Antibody variants against the Rho GTPase-activating protein gacY

Our target is gacY, a Rho GTPase-activating protein from Dictyostelium discoideum. The site we care about spans several helices and a neighboring loop, and it mixes polar, positively charged and hydrophobic side chains.

Here is the target sequence, which may be a single domain of the protein: APLEDVINRPDNPGEIPVLFEKGIAYLSRRGLQVEGLFRLSGANSQIKSLRQGFDQGEDVDLEDVEDVHTVAGLLKLYLRELPSPLFPFDLYSSFIEISKGEQTKPQKVESLKLLLSLLPPANKALSKHLFKFLGKVIENSSVNKMNSVNLSIVFAPNLLKDKEGNVMDAVADAQFVNQVVQLILDNINILF

And here is our starting binder, an antibody Fv: VH: QVQLVQSGAEVKKPGSSVKVSCKASGYIFSLYAMNWVRQAPGQGLEWIGYIYPIWGEANYNAKFQGRVTITVDKSTTTAYMELSSLRSEDTAVYFCARGPSYDTYSGPFDYWGQGTTVTVSS VL: DIQMTQSPSSLSASVGDRVTITCKASQDISDYVAWYQQKPGKAPKFLIYAASSRQSGVPDRFSGSGSGTDFTLTISSLQPEDFATYFCQQYNWYPYTFGQGTKLEIK

Predicted complex (target, then binder):
């Protein structure tokens, strides 16, 4: 379902999907010191079952989930399955132009600030919650081994895609997609 | 046109080590898991572990923990599996097999190497 | 670890027969099951993923079904080239595990 439809459901009281709200809360308590968070895999059948519970409006209790990587996988799966990516299709080329460009890093950050301001309200709210949490993951990278480079590799394909791109173009652009996400991760306090 | 080509057969004595190579071509090596699976004579398949070259970190079946090392050389698109302290029960055909891309968590092994026979005999 | 138990362990059949091979998981694995064909001296050949989806190039006579713990591979009209050993595999959770195999022999 589109992100805007999810946040408007009666069973979703907040400004972001309840799946994300509960997932971030869980990972804030249990995940920040876990090696390979977001990189390592959880149990696929459990991730699928949890996703279905949230999709059906069930009151899913993540506290029963013992495997941290299953909850991390749930969040990534949600982002990957959005009909329109968190960073929408029509902004893809603008994000890529920032990473391809010859501007200085401060200039690129100013351009990112503008682009992020163009996100629809639901996308903006979810982006803020997600990246503020990823900032906490990065703060704990000495233990969890997940720095901005590692997180950009993980999250870039889940955050933005070229709607018209073929496999060869996606491969060619992958480094630039990773780089722009890394730049966001390196500047969370300024951008959110 | 994905191809996985493995090194040749090995005959080893108990207590020694073997290192099997798997040369990959026809895809972006760094983005896909490389798995190792073995098959003892007349028996089924046993998963040893995997590596994603992009991460450089291997994960192992606990049965082999401490005796196996899985590595990659991205410049030659080659994966390696080294098994130490060999015993006669390690006699098997060892396969490399491509798993899913790094942005997918699990999936089938869609392309397999031809296998490398390792014989451990005293 | 998730155990995968295949039955039967061996099976004799004639060309043209419909054969069914089953695989039972020790716990719910949804549809995260693959099937492979292996001929003597060869590497396994990937046939089915997601319990029921055929890989490109696999003949229509191969079909898979199941969800949860019980899975089936069916060959609807056996051909001479189908005599092989068949393995199921779960890819739900590490360590990945395989069924012990079902050897399909010509009668």
């Amino acid at each position: 379902a589109p992100l805007e439809d999810v946040i408007n459901r009666p069973d979703n009281p907040g400004e972001i999907p309840v799946l994300f709200e509960k997932g971030i809360a869980y990972l804030s308590r249990r995940g920040l010191q876990v090696e390979g968070l977001f990189r390592l895999s959880g149990a696929n059948s459990q991730i699928k079952s949890l996703r279905q519970g949230f999709d059906q409006g069930e009151d899913v209790d993540l506290e029963d989930v013992e495997d941290v990587h299953t909850v991390a996988g749930l969040l990534k799966l949600y982002l990957r399955e959005l009909p329109s990516p968190l960073f929408p299709f029509d902004l893809y080329s603008s994000f890529i132009e920032i990473s391809k460009g010859e501007q200085t890093k401060p200039q690129k950050v100013e351009s990112l600030k503008l682009l992020l301001s163009l996100l629809p309200p639901a996308n903006k709210a979810l982006s803020k919650h997600l990246f503020k949490f990823l900032g906490k993951v990065i703060e704990n990278s000495s233990v969890n081994k997940m720095n901005s480079v590692n997180l950009s590799i993980v999250f870039a394909p889940n955050l933005l895609k070229d709607k018209e791109g073929n496999v060869m173009d996606a491969v060619a652009d992958a480094q630039f997609v990773n780089q722009v996400v890394q730049l966001i991760l390196d500047n969370i306090n300024i951008l959110f | 046109q994905v191809q996985l080509v493995q090194s040749g057969a090995e005959v080893k004595k108990p207590g020694s080590s073997v290192k099997v190579s798997c040369k990959a071509s026809g895809y972006i090596f760094s983005l896909y898991a490389m798995n190792w699976v073995r098959q003892a004579p007349g028996q089924g398949l046993e998963w040893i572990g995997y590596i994603y070259p992009i991460w450089g970190e291997a994960n192992y079946n606990a049965k082999f923990q401490g005796r196996v090392t899985i590595t990659v050389d991205k410049s030659t698109t080659t994966a390696y599996m080294e098994l130490s302290s060999l015993r006669s029960e390690d006699t098997a055909v060892y396969f490399c097999a491509r798993g899913p891309s790094y942005d997918t968590y699990s999936g089938p092994f869609d392309y397999w190497g031809q296998g490398t026979t390792v014989t451990v005999s005293s | 670890d998730i155990q995968m138990t295949q039955s039967p362990s061996s099976l004799s059949a004639s060309v043209g027969d419909r054969v069914t091979i089953t695989c039972k998981a020790s716990q719910d694995i949804s549809d995260y099951v693959a099937w492979y064909q292996q001929k003597p001296g060869k590497a396994p050949k990937f046939l089915i993923y997601a319990a029921s989806s055929r890989q490109s190039g696999v003949p229509d006579r191969f079909s898979g079904s199941g969800s949860g713990t019980d899975f089936t591979l069916t060959i609807s009209s056996l051909q001479p080239e189908d005599f092989a050993t068949y393995f199921c595999q779960q890819y739900n959770w590490y360590p990945y595990t395989f069924g012990q195999g079902t050897k399909l022999e010509i009668k």

I mark the antibody's residues HC for heavy chain and LC for light chain, and residues without a prefix belong to gacY. Numbering runs sequentially along each chain. Every structure and binding change I describe is a computational prediction, and none has been observed in an experiment.

At the start, HC I54 and HC W55 in the second heavy-chain loop lie against I153, while HC D103 in the third forms a salt bridge with R80. The light chain covers the stretch around N44, S45 and K48. Each variant is built on the best design so far, which I call the incumbent, and is compared with it.

We begin with HC W55Q. Following this mutation, predicted binding is greatly reduced. The tryptophan rests against R39, I153 and V154, and with glutamine the model cannot place the antibody reliably. My inference is that this patch needs a broad nonpolar face, which a flexible amide cannot offer.

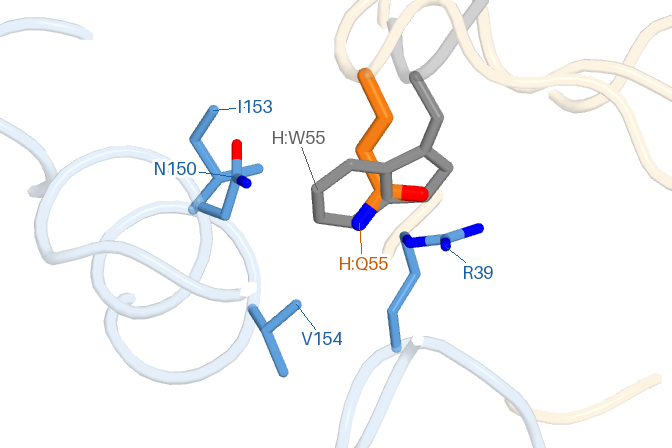
HC W55Q is shown with the old side chain in gray, the new one in orange, and target residues R39, N150, I153 and V154 in blue. Dashes in these pictures mark polar contacts in a single prediction; some don't hold up in repeat predictions, and the text doesn't count them.

From what the model says, LC S30W likely has little effect on binding. The serine, in the first light-chain loop, touches S45 and hydrogen-bonds to K48. Tryptophan spreads across S45, K48 and Q52, but that hydrogen bond goes, along with the salt bridge from LC D31 to K48. Further away, HC Y105 gains hydrogen bonds to the target backbone, and HC E57 comes close to the like-charged E35. The gains and losses may simply cancel, and we keep the serine.

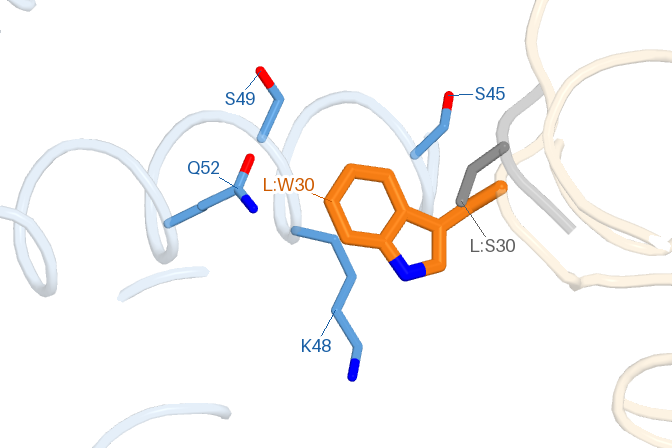
LC S30W is shown beside target residues S45, K48, S49 and Q52.

HC I54F+W55Y, within the second heavy-chain loop, is predicted to strongly disfavor binding. Both original residues lean on I153, and the variant has no dependable bound arrangement. The phenylalanine may be too bulky, or the tyrosine hydroxyl may be costly to bury, but we cannot separate the two.

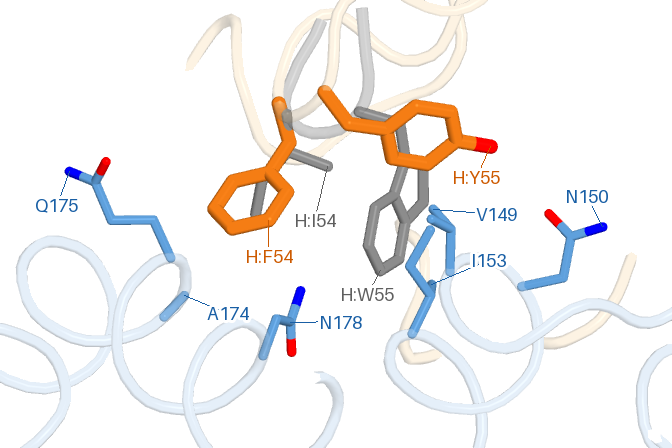
HC I54F+W55Y is shown near target residues V149, N150, I153 and A174, with the old binder overlaid on the new pose.

It seems from the prediction that the HC W55F + LC W93R variant binds more strongly than the incumbent. Phenylalanine keeps the contacts with R39, I153 and V154 and adds N150, while nearby HC N59 now meets L40. In the third light-chain loop, tryptophan covers S41, G42, A43 and D67, whereas arginine packs only against A43. The smaller ring may fit its patch better, and a positive charge may suit the neighborhood of D67, though neither mutation is tested alone. We carry both forward.

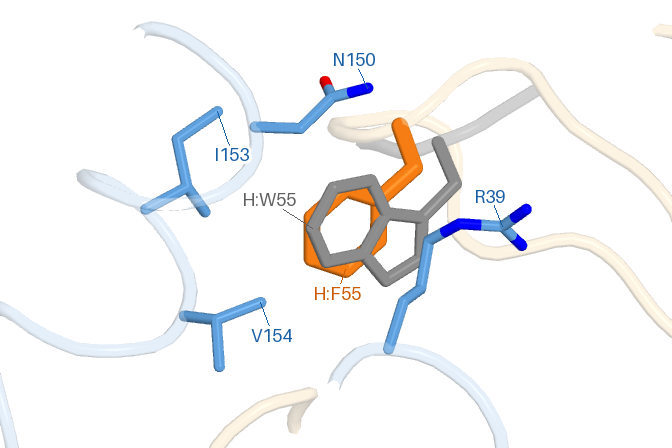
HC W55F is shown among target residues R39, N150, I153 and V154.

Following HC D103K + LC R93W, computed binding falls sharply. The aspartate lies against P157 and hydrogen-bonds through its backbone to R80, and LC R93 touches A43. The variant gives no trustworthy pose to compare. Since the starting design accommodates LC W93, I suspect the lysine, which would put a positive charge beside R80.

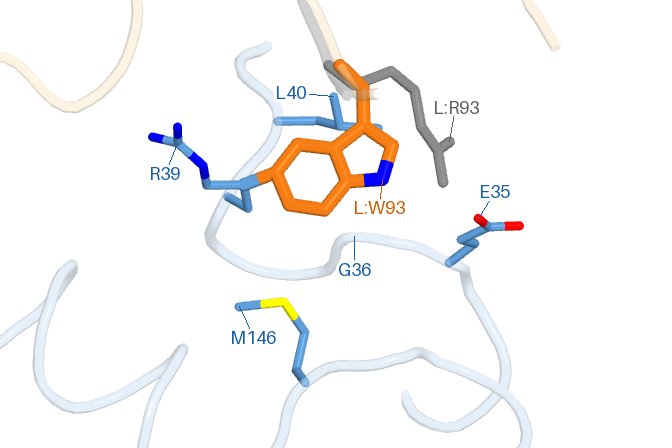
LC R93W is shown near target residues E35, R39, L40 and M146, with the old binder overlaid on the new pose.

According to the model, HC F55N + LC R93W likely diminishes binding a great deal. We remove the ring that covers I153 and V154 and the arginine beside A43, and the antibody's placement becomes uncertain. The mutations are again paired, but the result echoes HC W55Q, another amide in place of that aromatic side chain.

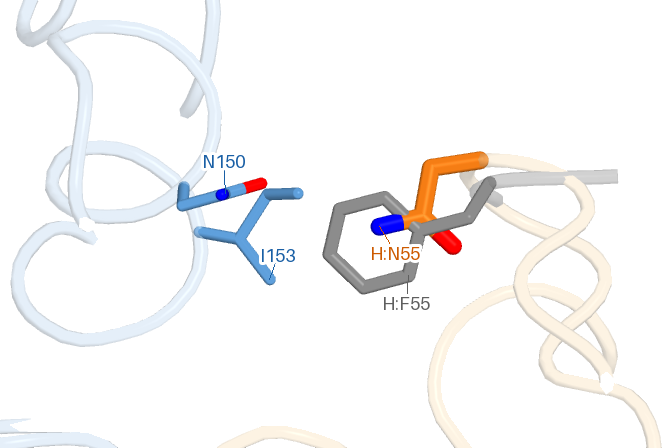
HC F55N is shown near target residues N150 and I153, with the old binder overlaid on the new pose.

HC S101Y, within the third heavy-chain loop, favors binding in the model. The serine has no lasting contact with gacY, while tyrosine reaches V171, which HC I28 also touches. The likely benefit is that more hydrophobic surface is covered without giving up an existing contact. This variant becomes the incumbent.

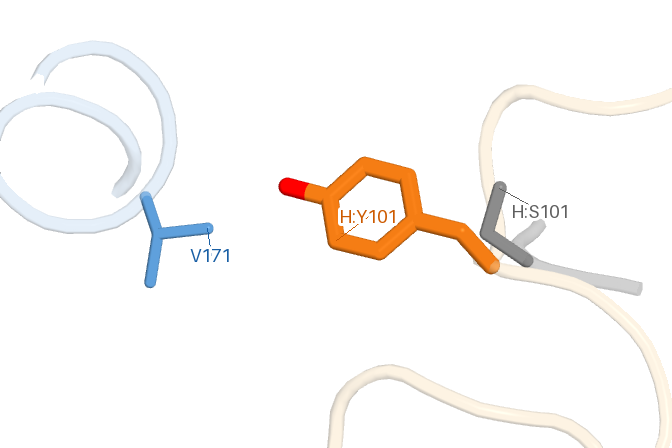
HC S101Y is shown beside target residue V171.

It appears that the LC N92Q variant binds far less strongly than the incumbent, as modelled. This asparagine in the third light-chain loop is tied closely to N44 and S45, with hydrogen bonds from both its backbone and its side chain. Glutamine carries the same amide one methylene further out, yet no convincing complex emerges. That suggests the network is sensitive to reach.

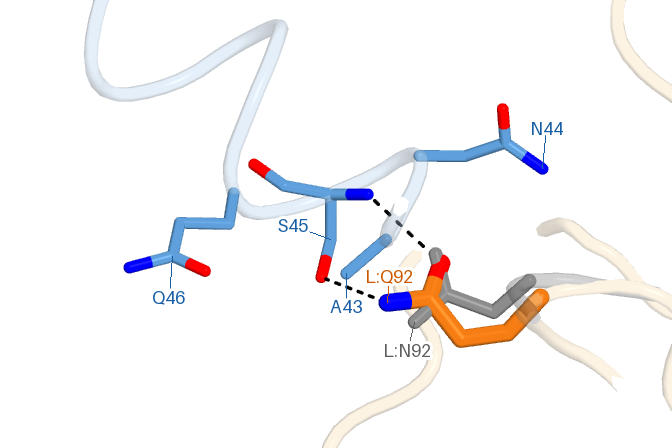
LC N92Q is shown with target residues A43, N44, S45 and Q46.

Following HC N59M + LC N92E, predicted binding is reduced. Methionine touches L40 just as asparagine does, and glutamate preserves the hydrogen bonds to N44 and S45. Around them, however, LC D28 loses its backbone hydrogen bond to S45, LC S30 loses its bond to K48, and HC Y105 shifts from L77 to I47 and G73. Perhaps the longer glutamate fits only by displacing its neighbors, although the methionine may contribute. The contacts do not explain why this pair fares better than glutamine alone.

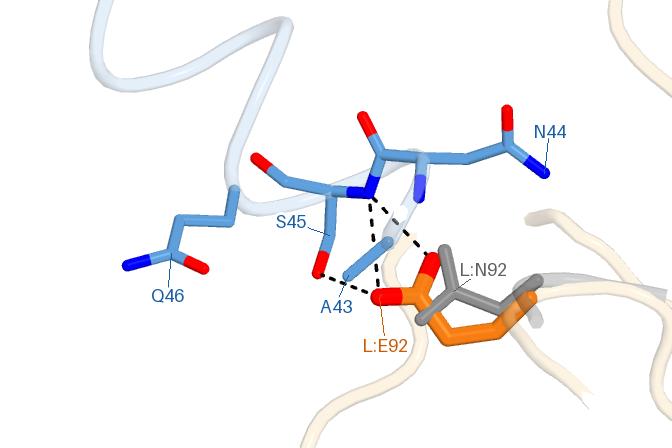
LC N92E is shown with target residues A43, N44, S45 and Q46.

From what the model says, LC Y91L+N92L likely weakens binding severely. In the incumbent, the backbone of LC Y91 hydrogen-bonds to N44, next to the network made by LC N92. With the leucines, the model settles on no clear binding mode. Leucine's side chain cannot hydrogen-bond, and losing the tyrosine could reshape the loop, so either may be responsible.

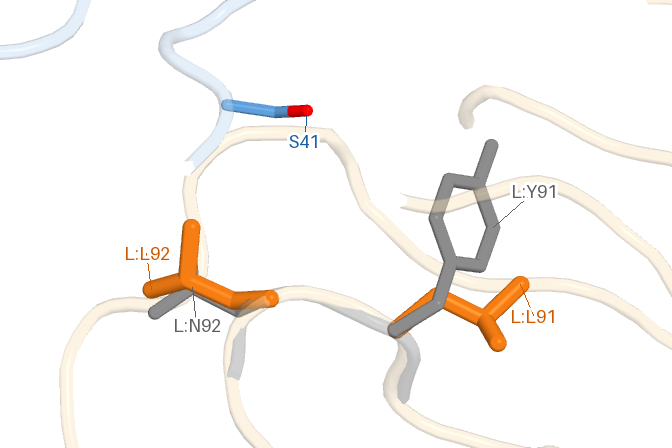
LC Y91L+N92L is shown near target residue S41, with the old binder overlaid on the new pose.

HC L31Y + LC N92D, in separate parts of the binding region, is expected to favor binding. In the first heavy-chain loop, leucine only grazes V171, whereas tyrosine lies against both V171 and A174. Aspartate, about the size of asparagine, retains its hydrogen bonds to N44 and S45. LC R93 exchanges a salt bridge with D67 for a hydrogen bond to S45, while LC D28 lets go of S45 and LC Y94 of S41. The added packing is a plausible source of the gain, but the aspartate could matter too. Both mutations join the incumbent.

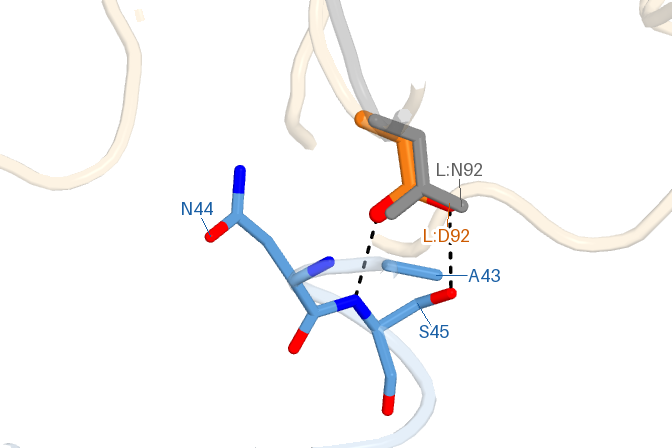
LC N92D is shown with target residues A43, N44 and S45.

It seems that the HC I28F variant binds about as strongly as the incumbent in the calculation. Phenylalanine keeps the isoleucine's contact with V171 and extends to M168. Elsewhere, HC T104 gains a hydrogen bond to R80 and HC Y105 adds packing, but HC Y102 loses its hydrogen bond to N178 and LC D92 loses a backbone bond to N44. This looks like an even trade, and the isoleucine stays.

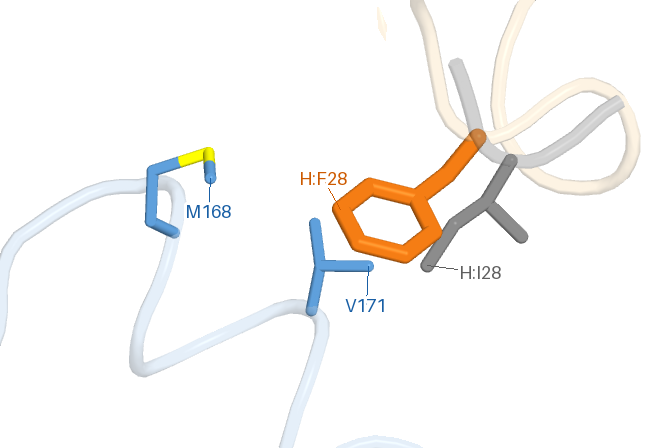
HC I28F is shown beside target residues M168 and V171.

Following HC F55N+S106T, modelled binding is much reduced. Threonine, in the third heavy-chain loop, maintains the serine's hydrogen bond to N44. Asparagine merely brushes I153, where phenylalanine spans R39, N150, I153 and V154. HC Y101 comes off V171 and HC Y102 off I153 and N178, and new contacts, including a salt bridge from HC E57 to R39, apparently do not compensate. Given the earlier amides, the missing ring is the likelier cause.

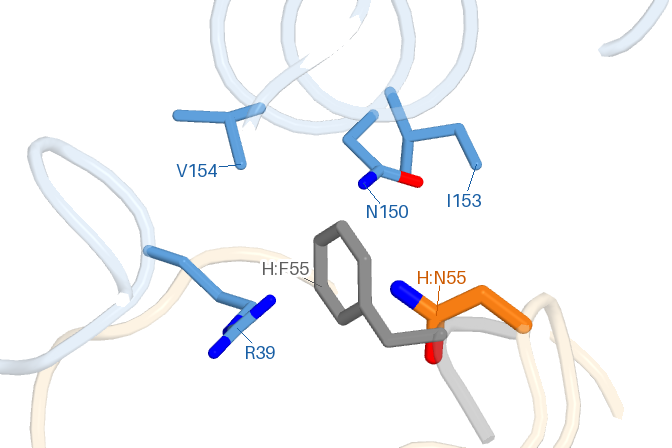
HC F55N is shown among target residues R39, N150, I153 and V154.

The model says that HC Y32I+I54W likely diminishes binding by a wide margin. HC Y32 skims V171, and its replacement only skims D169. The tryptophan keeps I153 and adds V149, but HC I28 and HC Y31 both leave V171 for nearby residues, and HC E57 loses R39. One reading is that the large ring pushes the heavy chain out of register. That would fit the variant containing HC I54F, though neither ring is tested alone.

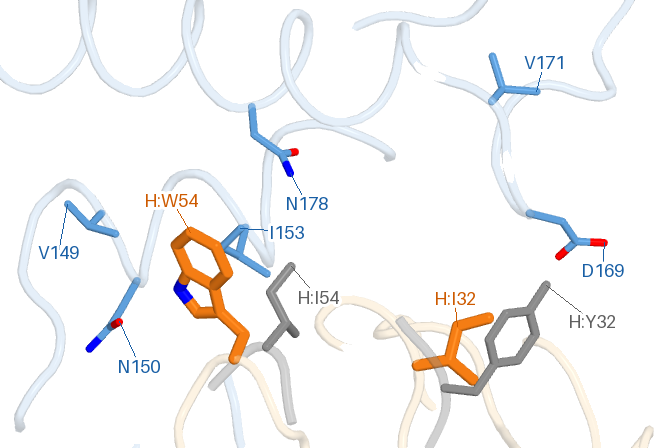
HC Y32I+I54W is shown with target residues V149, I153, D169 and V171.

The best design overall carries HC L31Y+W55F+S101Y and LC N92D+W93R, and it is predicted to bind far better than the start, with a confidently modelled interface.

Here is its sequence: VH: QVQLVQSGAEVKKPGSSVKVSCKASGYIFSYYAMNWVRQAPGQGLEWIGYIYPIFGEANYNAKFQGRVTITVDKSTTTAYMELSSLRSEDTAVYFCARGPYYDTYSGPFDYWGQGTTVTVSS VL: DIQMTQSPSSLSASVGDRVTITCKASQDISDYVAWYQQKPGKAPKFLIYAASSRQSGVPDRFSGSGSGTDFTLTISSLQPEDFATYFCQQYDRYPYTFGQGTKLEIK

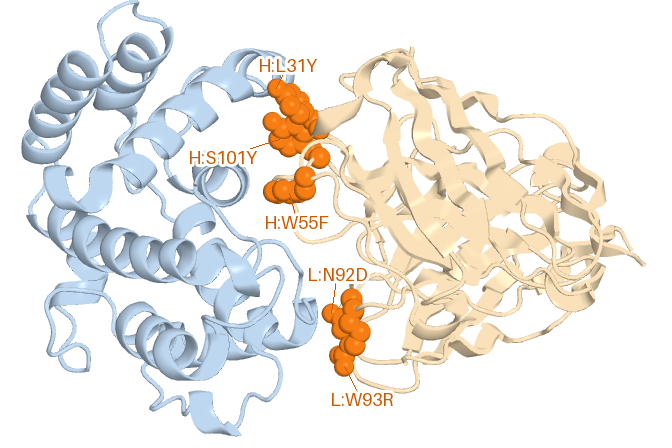
The whole final complex is shown with gacY in pale blue, the antibody in pale orange, and side chains that differ from the start as orange spheres.

So what does gacY want from a binder? On the heavy chain, the predictions favor a nonpolar aromatic ring at HC 55, against R39, I153 and V154, with isoleucine beside it at HC 54. They favor covering V171, as the tyrosines at HC 31 and HC 101 do, and keeping the acidic HC D103 next to R80. On the light chain, they favor a short hydrogen-bonding residue at LC 92, aspartate or asparagine, facing N44 and S45, with LC Y91 and LC R93 alongside and LC S30 and LC D31 engaging K48.

The predictions argue against an amide at HC 55 and a longer side chain at LC 92. More tentatively, because the evidence comes from paired mutations, they argue against a bulky ring at HC 54, a positive charge at HC 103 and leucines at LC 91 and LC 92. Larger aromatics at HC 28 or LC 30 bring no predicted gain, as their extra packing comes with the loss of polar contacts.